Designing a nanobody against Nmul_A0195

A glutamate sits on a loop just beyond a leucine-bearing helix in the target, the UPF0102 protein Nmul_A0195 of Nitrosospira multiformis. Every effect on binding described here, like every structure, is computed rather than measured.

Target sequence: MTLRLKGNQAERYAEAFLAGHRLVLVQRNYRCRFGEIDLIMRDGETLVFVEVRMRTNRNFGDAGSSITLSKQRKVVRAARHYLLSLRTEPCCRFDAVLLSGNEGRDIEWIRNAFDVNYS

Starting nanobody: QLQLVESGGGLVQAGGSMRLSCAASGTISGYAMGWHRQAPGKQRELVARIYEDDTYYDDSVKGRFTISRDNTKNTVYLQMNSLKVEDTAVYYCAARDWESITNLPGSEAYWGQGTQVTVSS

Modelled complex:
């Protein structure tokens, strides 16, 4: 029986997975008027904005198209709003964590999942 | 290479107002433009930043300072009202390329030479 994870549970699994790869949590569920960011992590000096997605195995083949250009633009705008307040401006990237399978234990981590040169 | 030139600094009485300008040598479209200040013996601190229509202000200046930009003149302004002695500092204009977030290392900002603001009691 495949359980559907709640959004909070999926984000906690993704956070734990990324922490196992030495990323450090900065903030969960950042929200502003332009959008929201599921996780903000730090990978050394790099600030990582993470989109967490739940998928079925059927949706696995849609990974490249499952984050619409509209959603990507909202995430980038939210990230820029977050950066406005930082005293230092780190290198940044956008990652995706896709969870699938029983209990969300099949995890795919896609580094640099967004093209940030388009707005 | 983007060059930034600040102007508008000087001496002003507490409670007064002053407007700083930062003229850029080229287009500022796609840049996050900011004002930083450094008081004697202190570290440089962010005062305000603008990207497109989005703004940020340090808590110490909220409600008193306004950052704005004119992309047709490649100029950024800082309107400073209700000035306090604590606002005394050298004010620096900065530009950072935000067209790609992945190109925002701290060391790749362009800086102006600074303009002195002195607030007397």
């Amino acid at each position: 029986m495949t359980l559907r994870l709640k959004g909070n549970q999926a984000e906690r699994y993704a956070e734990a997975f990324l922490a196992g790869h030495r990323l450090v949590l900065v903030q969960r569920n950042y929200r502003c008027r332009f959008g929201e960011i599921d996780l903000i992590m730090r990978d050394g000096e790099t600030l990582v904005f993470v989109e967490v997605r739940m998928r079925t195995n059927r949706n696995f083949g849609d990974a490249g198209s499952s984050i619409t250009l509209s959603k990507q633009r909202k995430v980038v705008r939210a990230a820029r709003h977050y950066l406005l307040s930082l005293r230092t401006e780190p290198c940044c990237r956008f990652d995706a964590v896709l969870l699938s399978g029983n209990e969300g234990r099949d995890i795919e981590w896609i580094r640099n999942a967004f093209d940030v040169n388009y707005s | 290479q983007l060059q930034l030139v600040e102007s508008g600094g000087g001496l002003v009485q507490a409670g007064g107002s002053m407007r700083l300008s930062c003229a850029a040598s080229g287009t500022i479209s796609g840049y996050a433009m900011g004002w930083h200040r450094q008081a004697p013996g202190k570290q440089r601190e962010l005062v305000a930043r603008i990207y497109e229509d989005d703004t940020y202000y340090d808590d110490s200046v909220k409600g008193r300072f306004t950052i704005s930009r004119d992309n047709t003149k490649n100029t950024v302004y800082l309107q400073m009202n209700s000035l306090k002695v604590e606002d005394t500092a050298v004010y620096y204009c900065a530009a950072r390329d935000w067209e790609s977030i992945t190109n925002l290392p701290g060391s790749e900002a362009y800086w102006g030479q600074g303009t002195q603001v002195t607030v007397s009691s």

Numbering is sequential along each chain and follows no antibody scheme. Residues belong to the binder unless marked as the target's. Initially, the glutamate, target E89, forms salt bridges with R49 and R96, while Y51, Y56, W98 and I101 lie against the helix around target R80, L83 and L84. Each trial is compared with the parent, the best design so far.

Trial 1. W98R+S100R, in CDR3, is predicted to destabilize the complex strongly. In the parent, W98 covers target L83, L84 and E89, and S100 hydrogen-bonds to target N117. The variant has no reliable pose. Arginine probably suits the leucines poorly, but either replacement could be responsible.

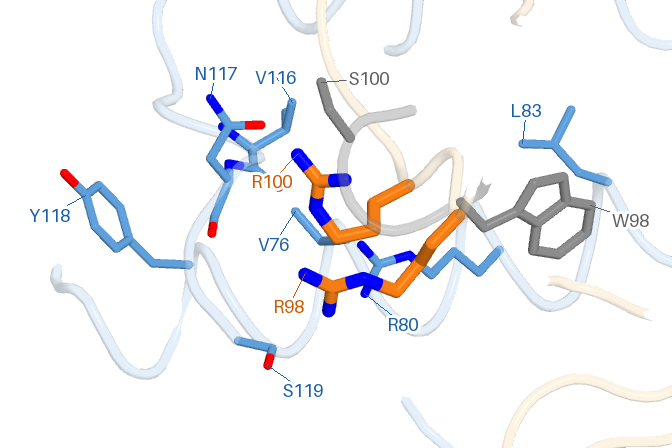
W98R+S100R overlaid on the parent's pose near target R80, L83 and N117, with old side chains gray, new ones orange and target residues blue. Dashes in these pictures mark polar contacts in a single prediction; the text follows the consensus of the predictions, so the two can differ.

Trial 2. For R49K+Y51Q, in CDR2, the prediction is strong destabilization. Besides its salt bridge, R49 hydrogen-bonds to the backbone of target L83, L84 and L86, while Y51 rests on target R80. The variant cannot be placed confidently. Lysine may fail to reproduce arginine's spread of hydrogen bonds, and glutamine lacks tyrosine's ring.

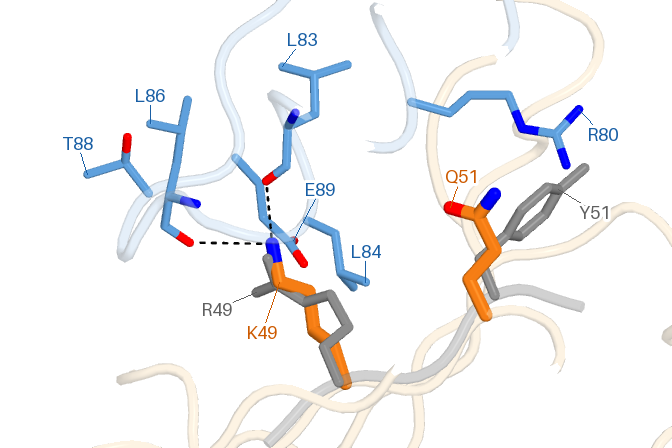
R49K+Y51Q beside target R80, L84, L86 and E89.

Trial 3. R49Y+T55S is predicted to destabilize the complex. T55 only grazes target L84, so losing the charge and hydrogen bonds of R49 seems the likelier cause, although the new contacts are uncertain.

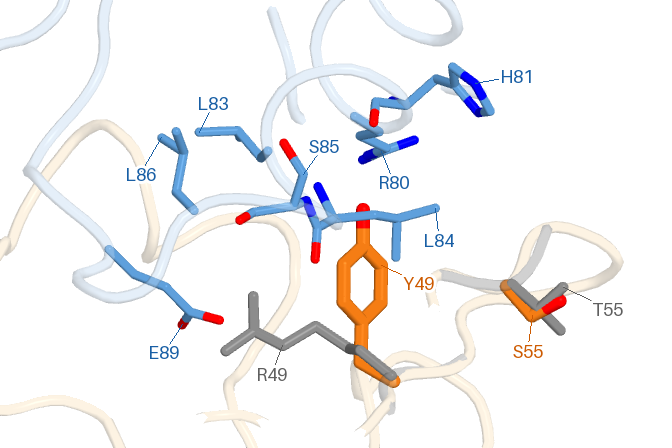
R49Y+T55S on the parent's pose, with target L84, L86 and E89.

Trial 4. S107A, which removes a CDR3 hydroxyl, is predicted to destabilize the complex. S107 has no lasting contact with the target, and the variant has no dependable pose, so contacts do not explain this result.

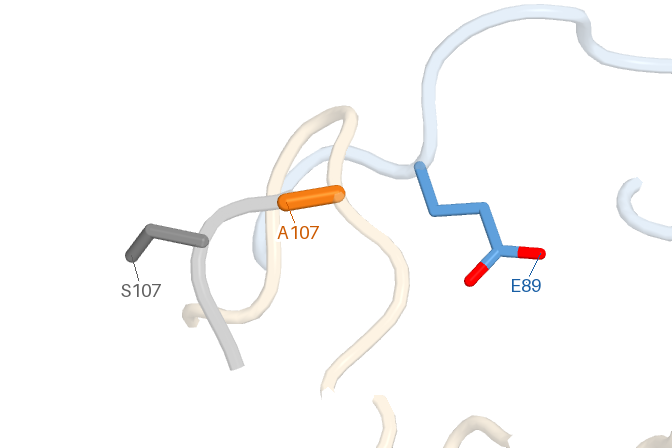
S107A overlaid on the parent's pose, with target E89.

Trial 5. With D54A in CDR2, destabilization is predicted. The parent's aspartate forms a salt bridge with target R33 and lies against target F34. The new pose is uncertain, but alanine has neither the charge nor the reach, which plausibly explains the loss.

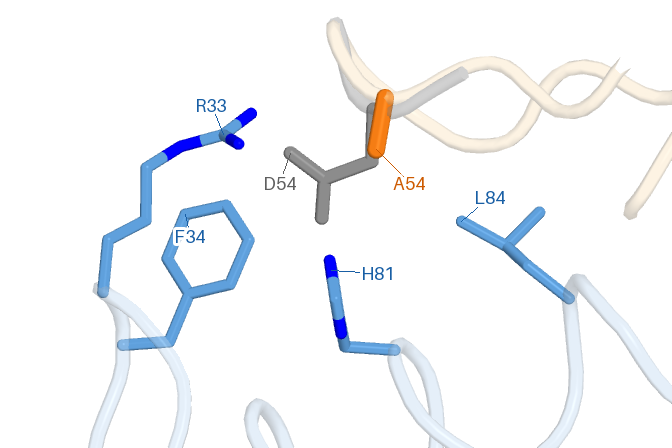
D54A near target R33 and F34.

Trial 6. A109E, in CDR3, is predicted to stabilize the complex and is carried forward. A109 makes no steady contact, whereas E109 sits near target E89, where like charges should repel. Elsewhere, T102 gains a backbone-to-backbone hydrogen bond with target C92, and P105 settles against target E89. The benefit may therefore come indirectly, from a repositioned loop.

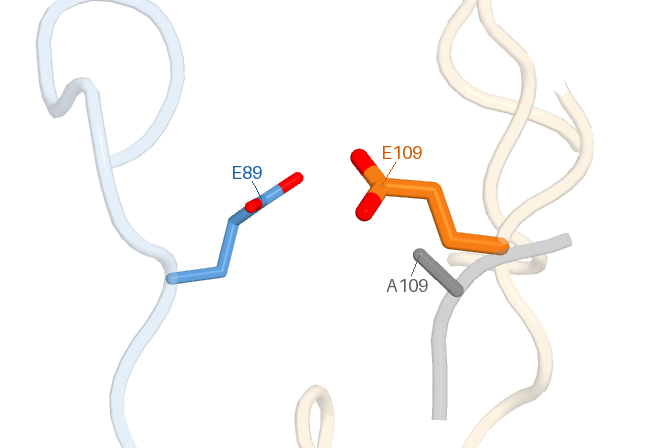
A109E with target E89.

Trial 7. W98V+S100W is predicted to destabilize the complex severely. W98 spans target R80, L83, L84 and E89, while S100 now has no steady partner. No reliable pose emerges. Valine is probably too small for that surface, and a tryptophan at 100 does not rescue the variant.

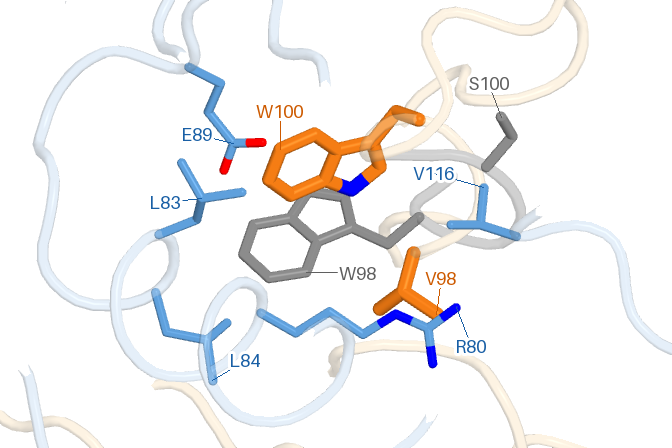
W98V+S100W with target R80, L83, L84 and E89.

Trial 8. R49E+Y51I brings a large predicted destabilization. It puts a negative charge where R49 pairs with target E89 and removes the ring lying on target R80. Repulsion and lost packing are both plausible, though the variant's placement is unresolved.

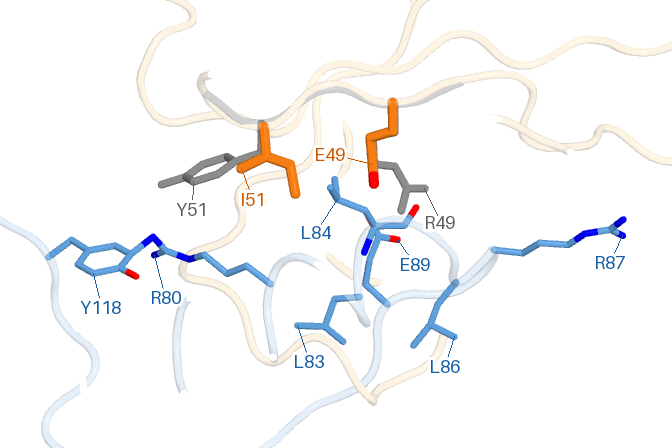
R49E+Y51I on the parent's pose, near target R80, L84 and E89.

Trial 9. R96N, in CDR3, is predicted to destabilize the complex strongly. R96 lies against target E89 and forms a salt bridge with it. The variant lacks a trustworthy pose, but short, neutral asparagine cannot make that bridge, suggesting that the pairing matters.

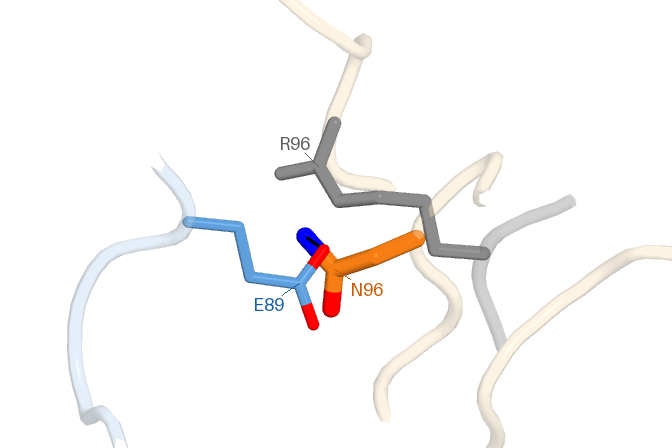
R96N with target E89.

Trial 10. S100N is predicted to stabilize the complex and joins the parent. Where serine has no steady contact, asparagine just brushes target N117. So faint a contact hardly explains the gain.

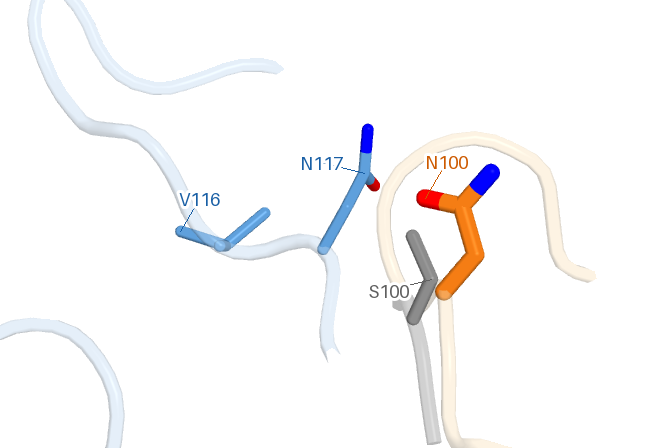
S100N beside target V116 and N117.

Trial 11. Y57S+E99G is predicted to stabilize the complex, and both replacements are kept. Position 57 in CDR2 has no lasting contact before or after, and glycine gives up the light touch of E99 on target V116 and N117. Glycine might let CDR3 bend more favorably, but neither replacement can be credited alone.

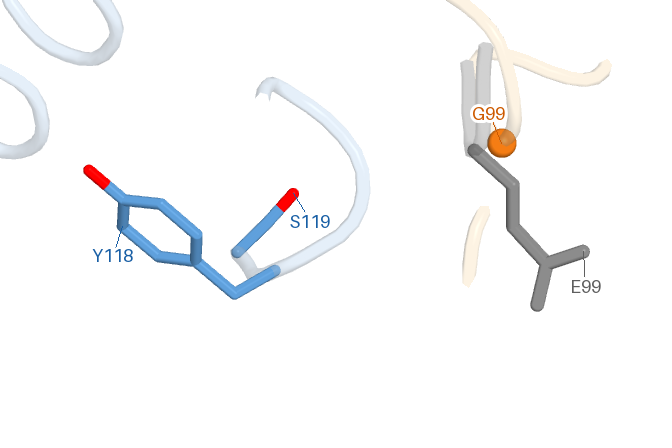
E99G with target Y118 and S119.

Trial 12. E108R leaves predicted stability essentially unchanged, and the parent stays. Neither side chain engages the target steadily, which may be why this CDR3 position tolerates a charge reversal.

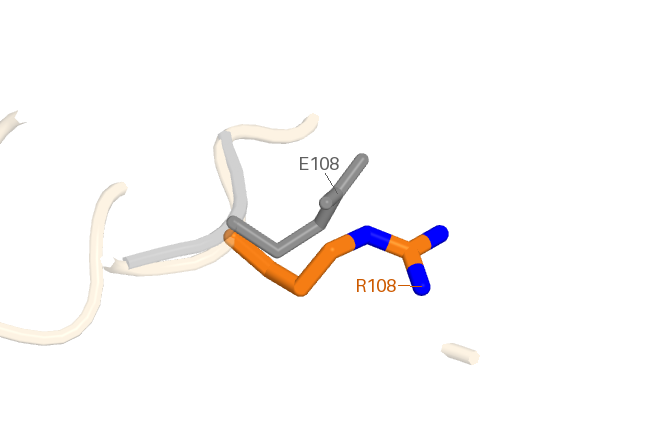
E108R, with no target residue near enough to draw.

Trial 13. T55V+W98Y is predicted to stabilize the complex and becomes the parent. Valine, like threonine, only skims target H81 and L84. Y98 retains tryptophan's packing against target R80, L84 and E89 and a hydrogen bond to that glutamate, but leaves target L83. Elsewhere, Y51 reaches target L84, T102 rests against target C92, and the R44 backbone hydrogen-bonds to target R87. R96 loses its packing against target E89 but keeps the salt bridge. A smaller ring may let its neighbors settle closer, though the two replacements are not tested separately.

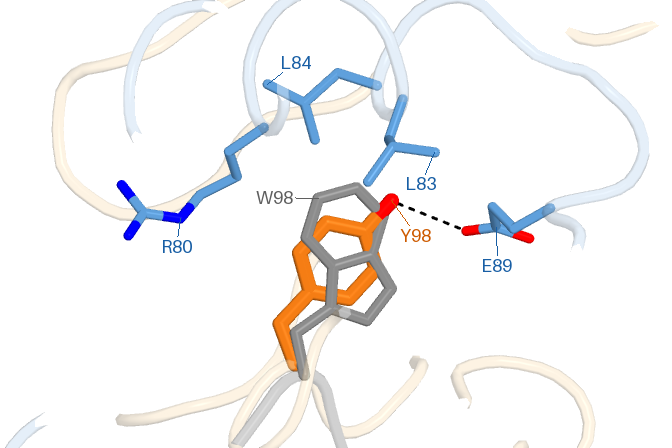
W98Y among target R80, L83, L84 and E89.

Trial 14. For R96K+P105T, the prediction is a destabilized complex. Lysine touches target E89 without arginine's salt bridge. Threonine trades proline's packing along target E89, P90 and C91 for hydrogen bonds to that loop's backbone. The new bonds apparently do not repay what the pair loses.

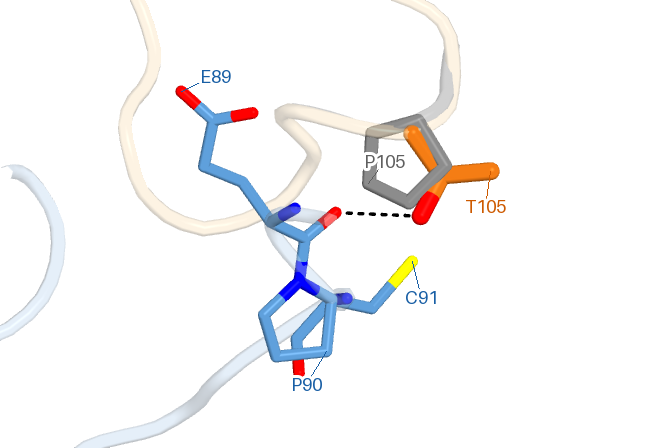
P105T along target E89, P90 and C91.

Trial 15. N100R is predicted to destabilize the complex sharply. N100 has no steady contact in this parent, and arginine barely reaches target E89. That glutamate, however, loses its salt bridge with R49, its hydrogen bond with Y98 and its packing with L104. Arginine seems to disturb this network, at a cost that new D54 contacts with target H81 and L84 do not offset.

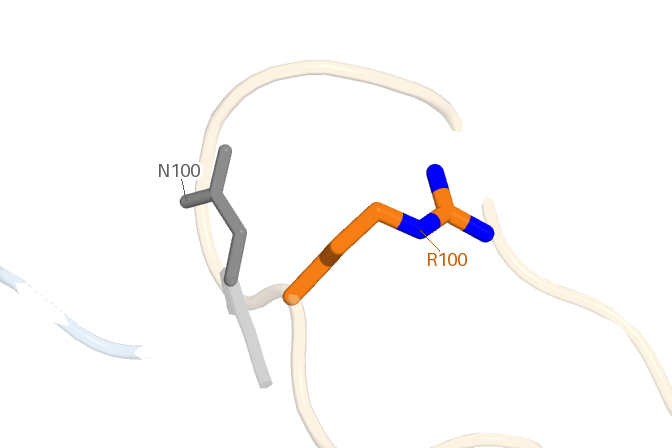
N100R, with no target residue close enough to show.

Trial 16. I101V, in CDR3, is predicted to destabilize the complex greatly. Isoleucine nestles against target L83 and F94. Valine is one carbon smaller and may leave this hydrophobic patch underfilled, although no reliable pose confirms it.

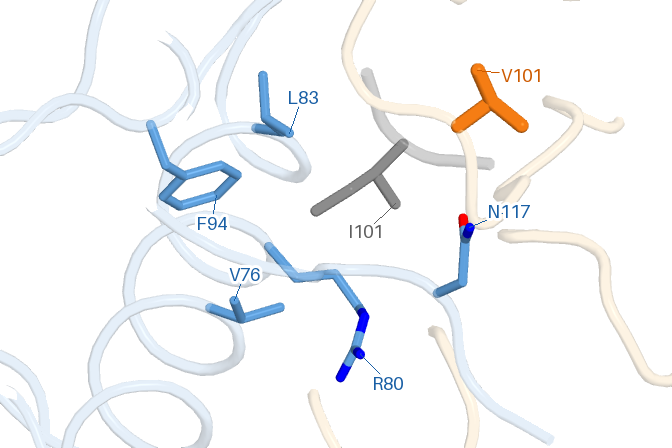
I101V on the parent's pose, near target L83 and F94.

Trial 17. V55K makes no appreciable difference to predicted stability and is not kept. Both side chains merely graze target H81 and L84, suggesting a tolerant edge position. D54 gains contacts with those same residues, without evident benefit.

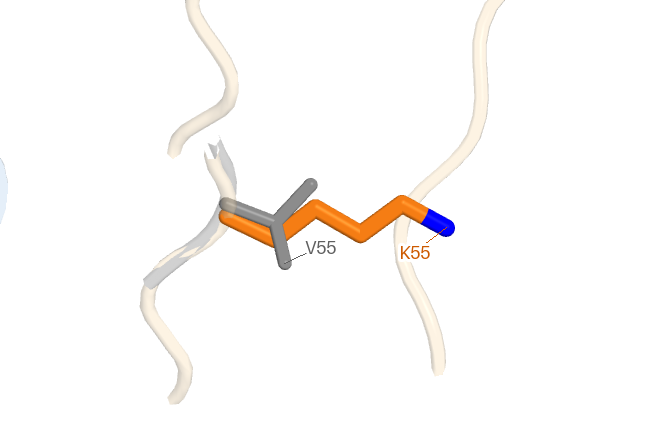
V55K, with no target residue within drawing range.

Trial 18. R49Y+D54Y is predicted to destabilize the complex strongly. In the parent, R49 pairs with target E89, while D54 touches target F34 and now pairs with target R77. The new pose is uncertain, but neutral tyrosines can keep neither salt bridge, a likely source of the loss.

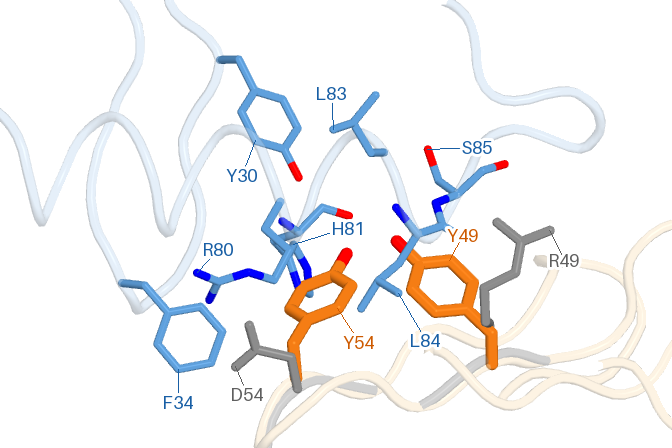
R49Y+D54Y on the parent's pose, with target F34, R80 and L84.

The best design carries T55V+Y57S+W98Y+E99G+S100N+A109E and is predicted to form a far more stable complex than the starting nanobody.

Final sequence: QLQLVESGGGLVQAGGSMRLSCAASGTISGYAMGWHRQAPGKQRELVARIYEDDVYSDDSVKGRFTISRDNTKNTVYLQMNSLKVEDTAVYYCAARDYGNITNLPGSEEYWGQGTQVTVSS

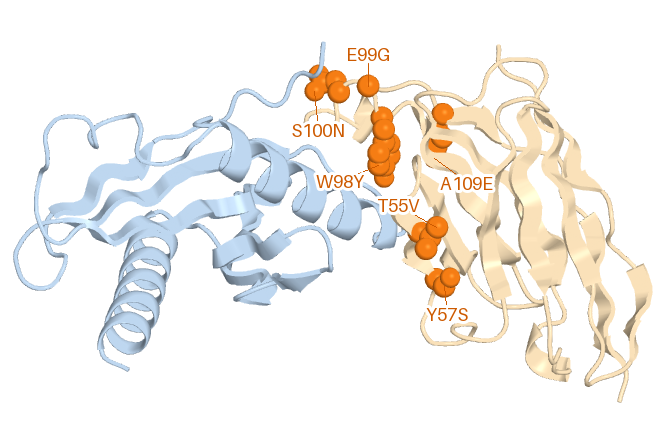
The final complex, with the target pale blue, the binder pale orange and side chains that differ from the start as orange spheres.

The predictions favor a binder that surrounds target E89 and covers the neighboring leucines. Arginines at 49 and 96 supply the salt bridges, and R49 also holds the target backbone. Aromatic rings at 51 and 98 lie over target R80 and L84, isoleucine at 101 meets target L83 and F94, and aspartate at 54 pairs with a target arginine. Single replacements support the choices at 54, 96 and 101, whereas those at 49, 51 and 98, and proline at 105, rest on paired ones.

Around this core, the predictions favor asparagine at 100, serine at 107 and glutamate at 109, for reasons that direct contacts leave unclear, while 55 and 108 tolerate the charge changes tried. They argue against removing the salt bridges, shortening I101, giving up the ring at 98 or placing arginine at 100.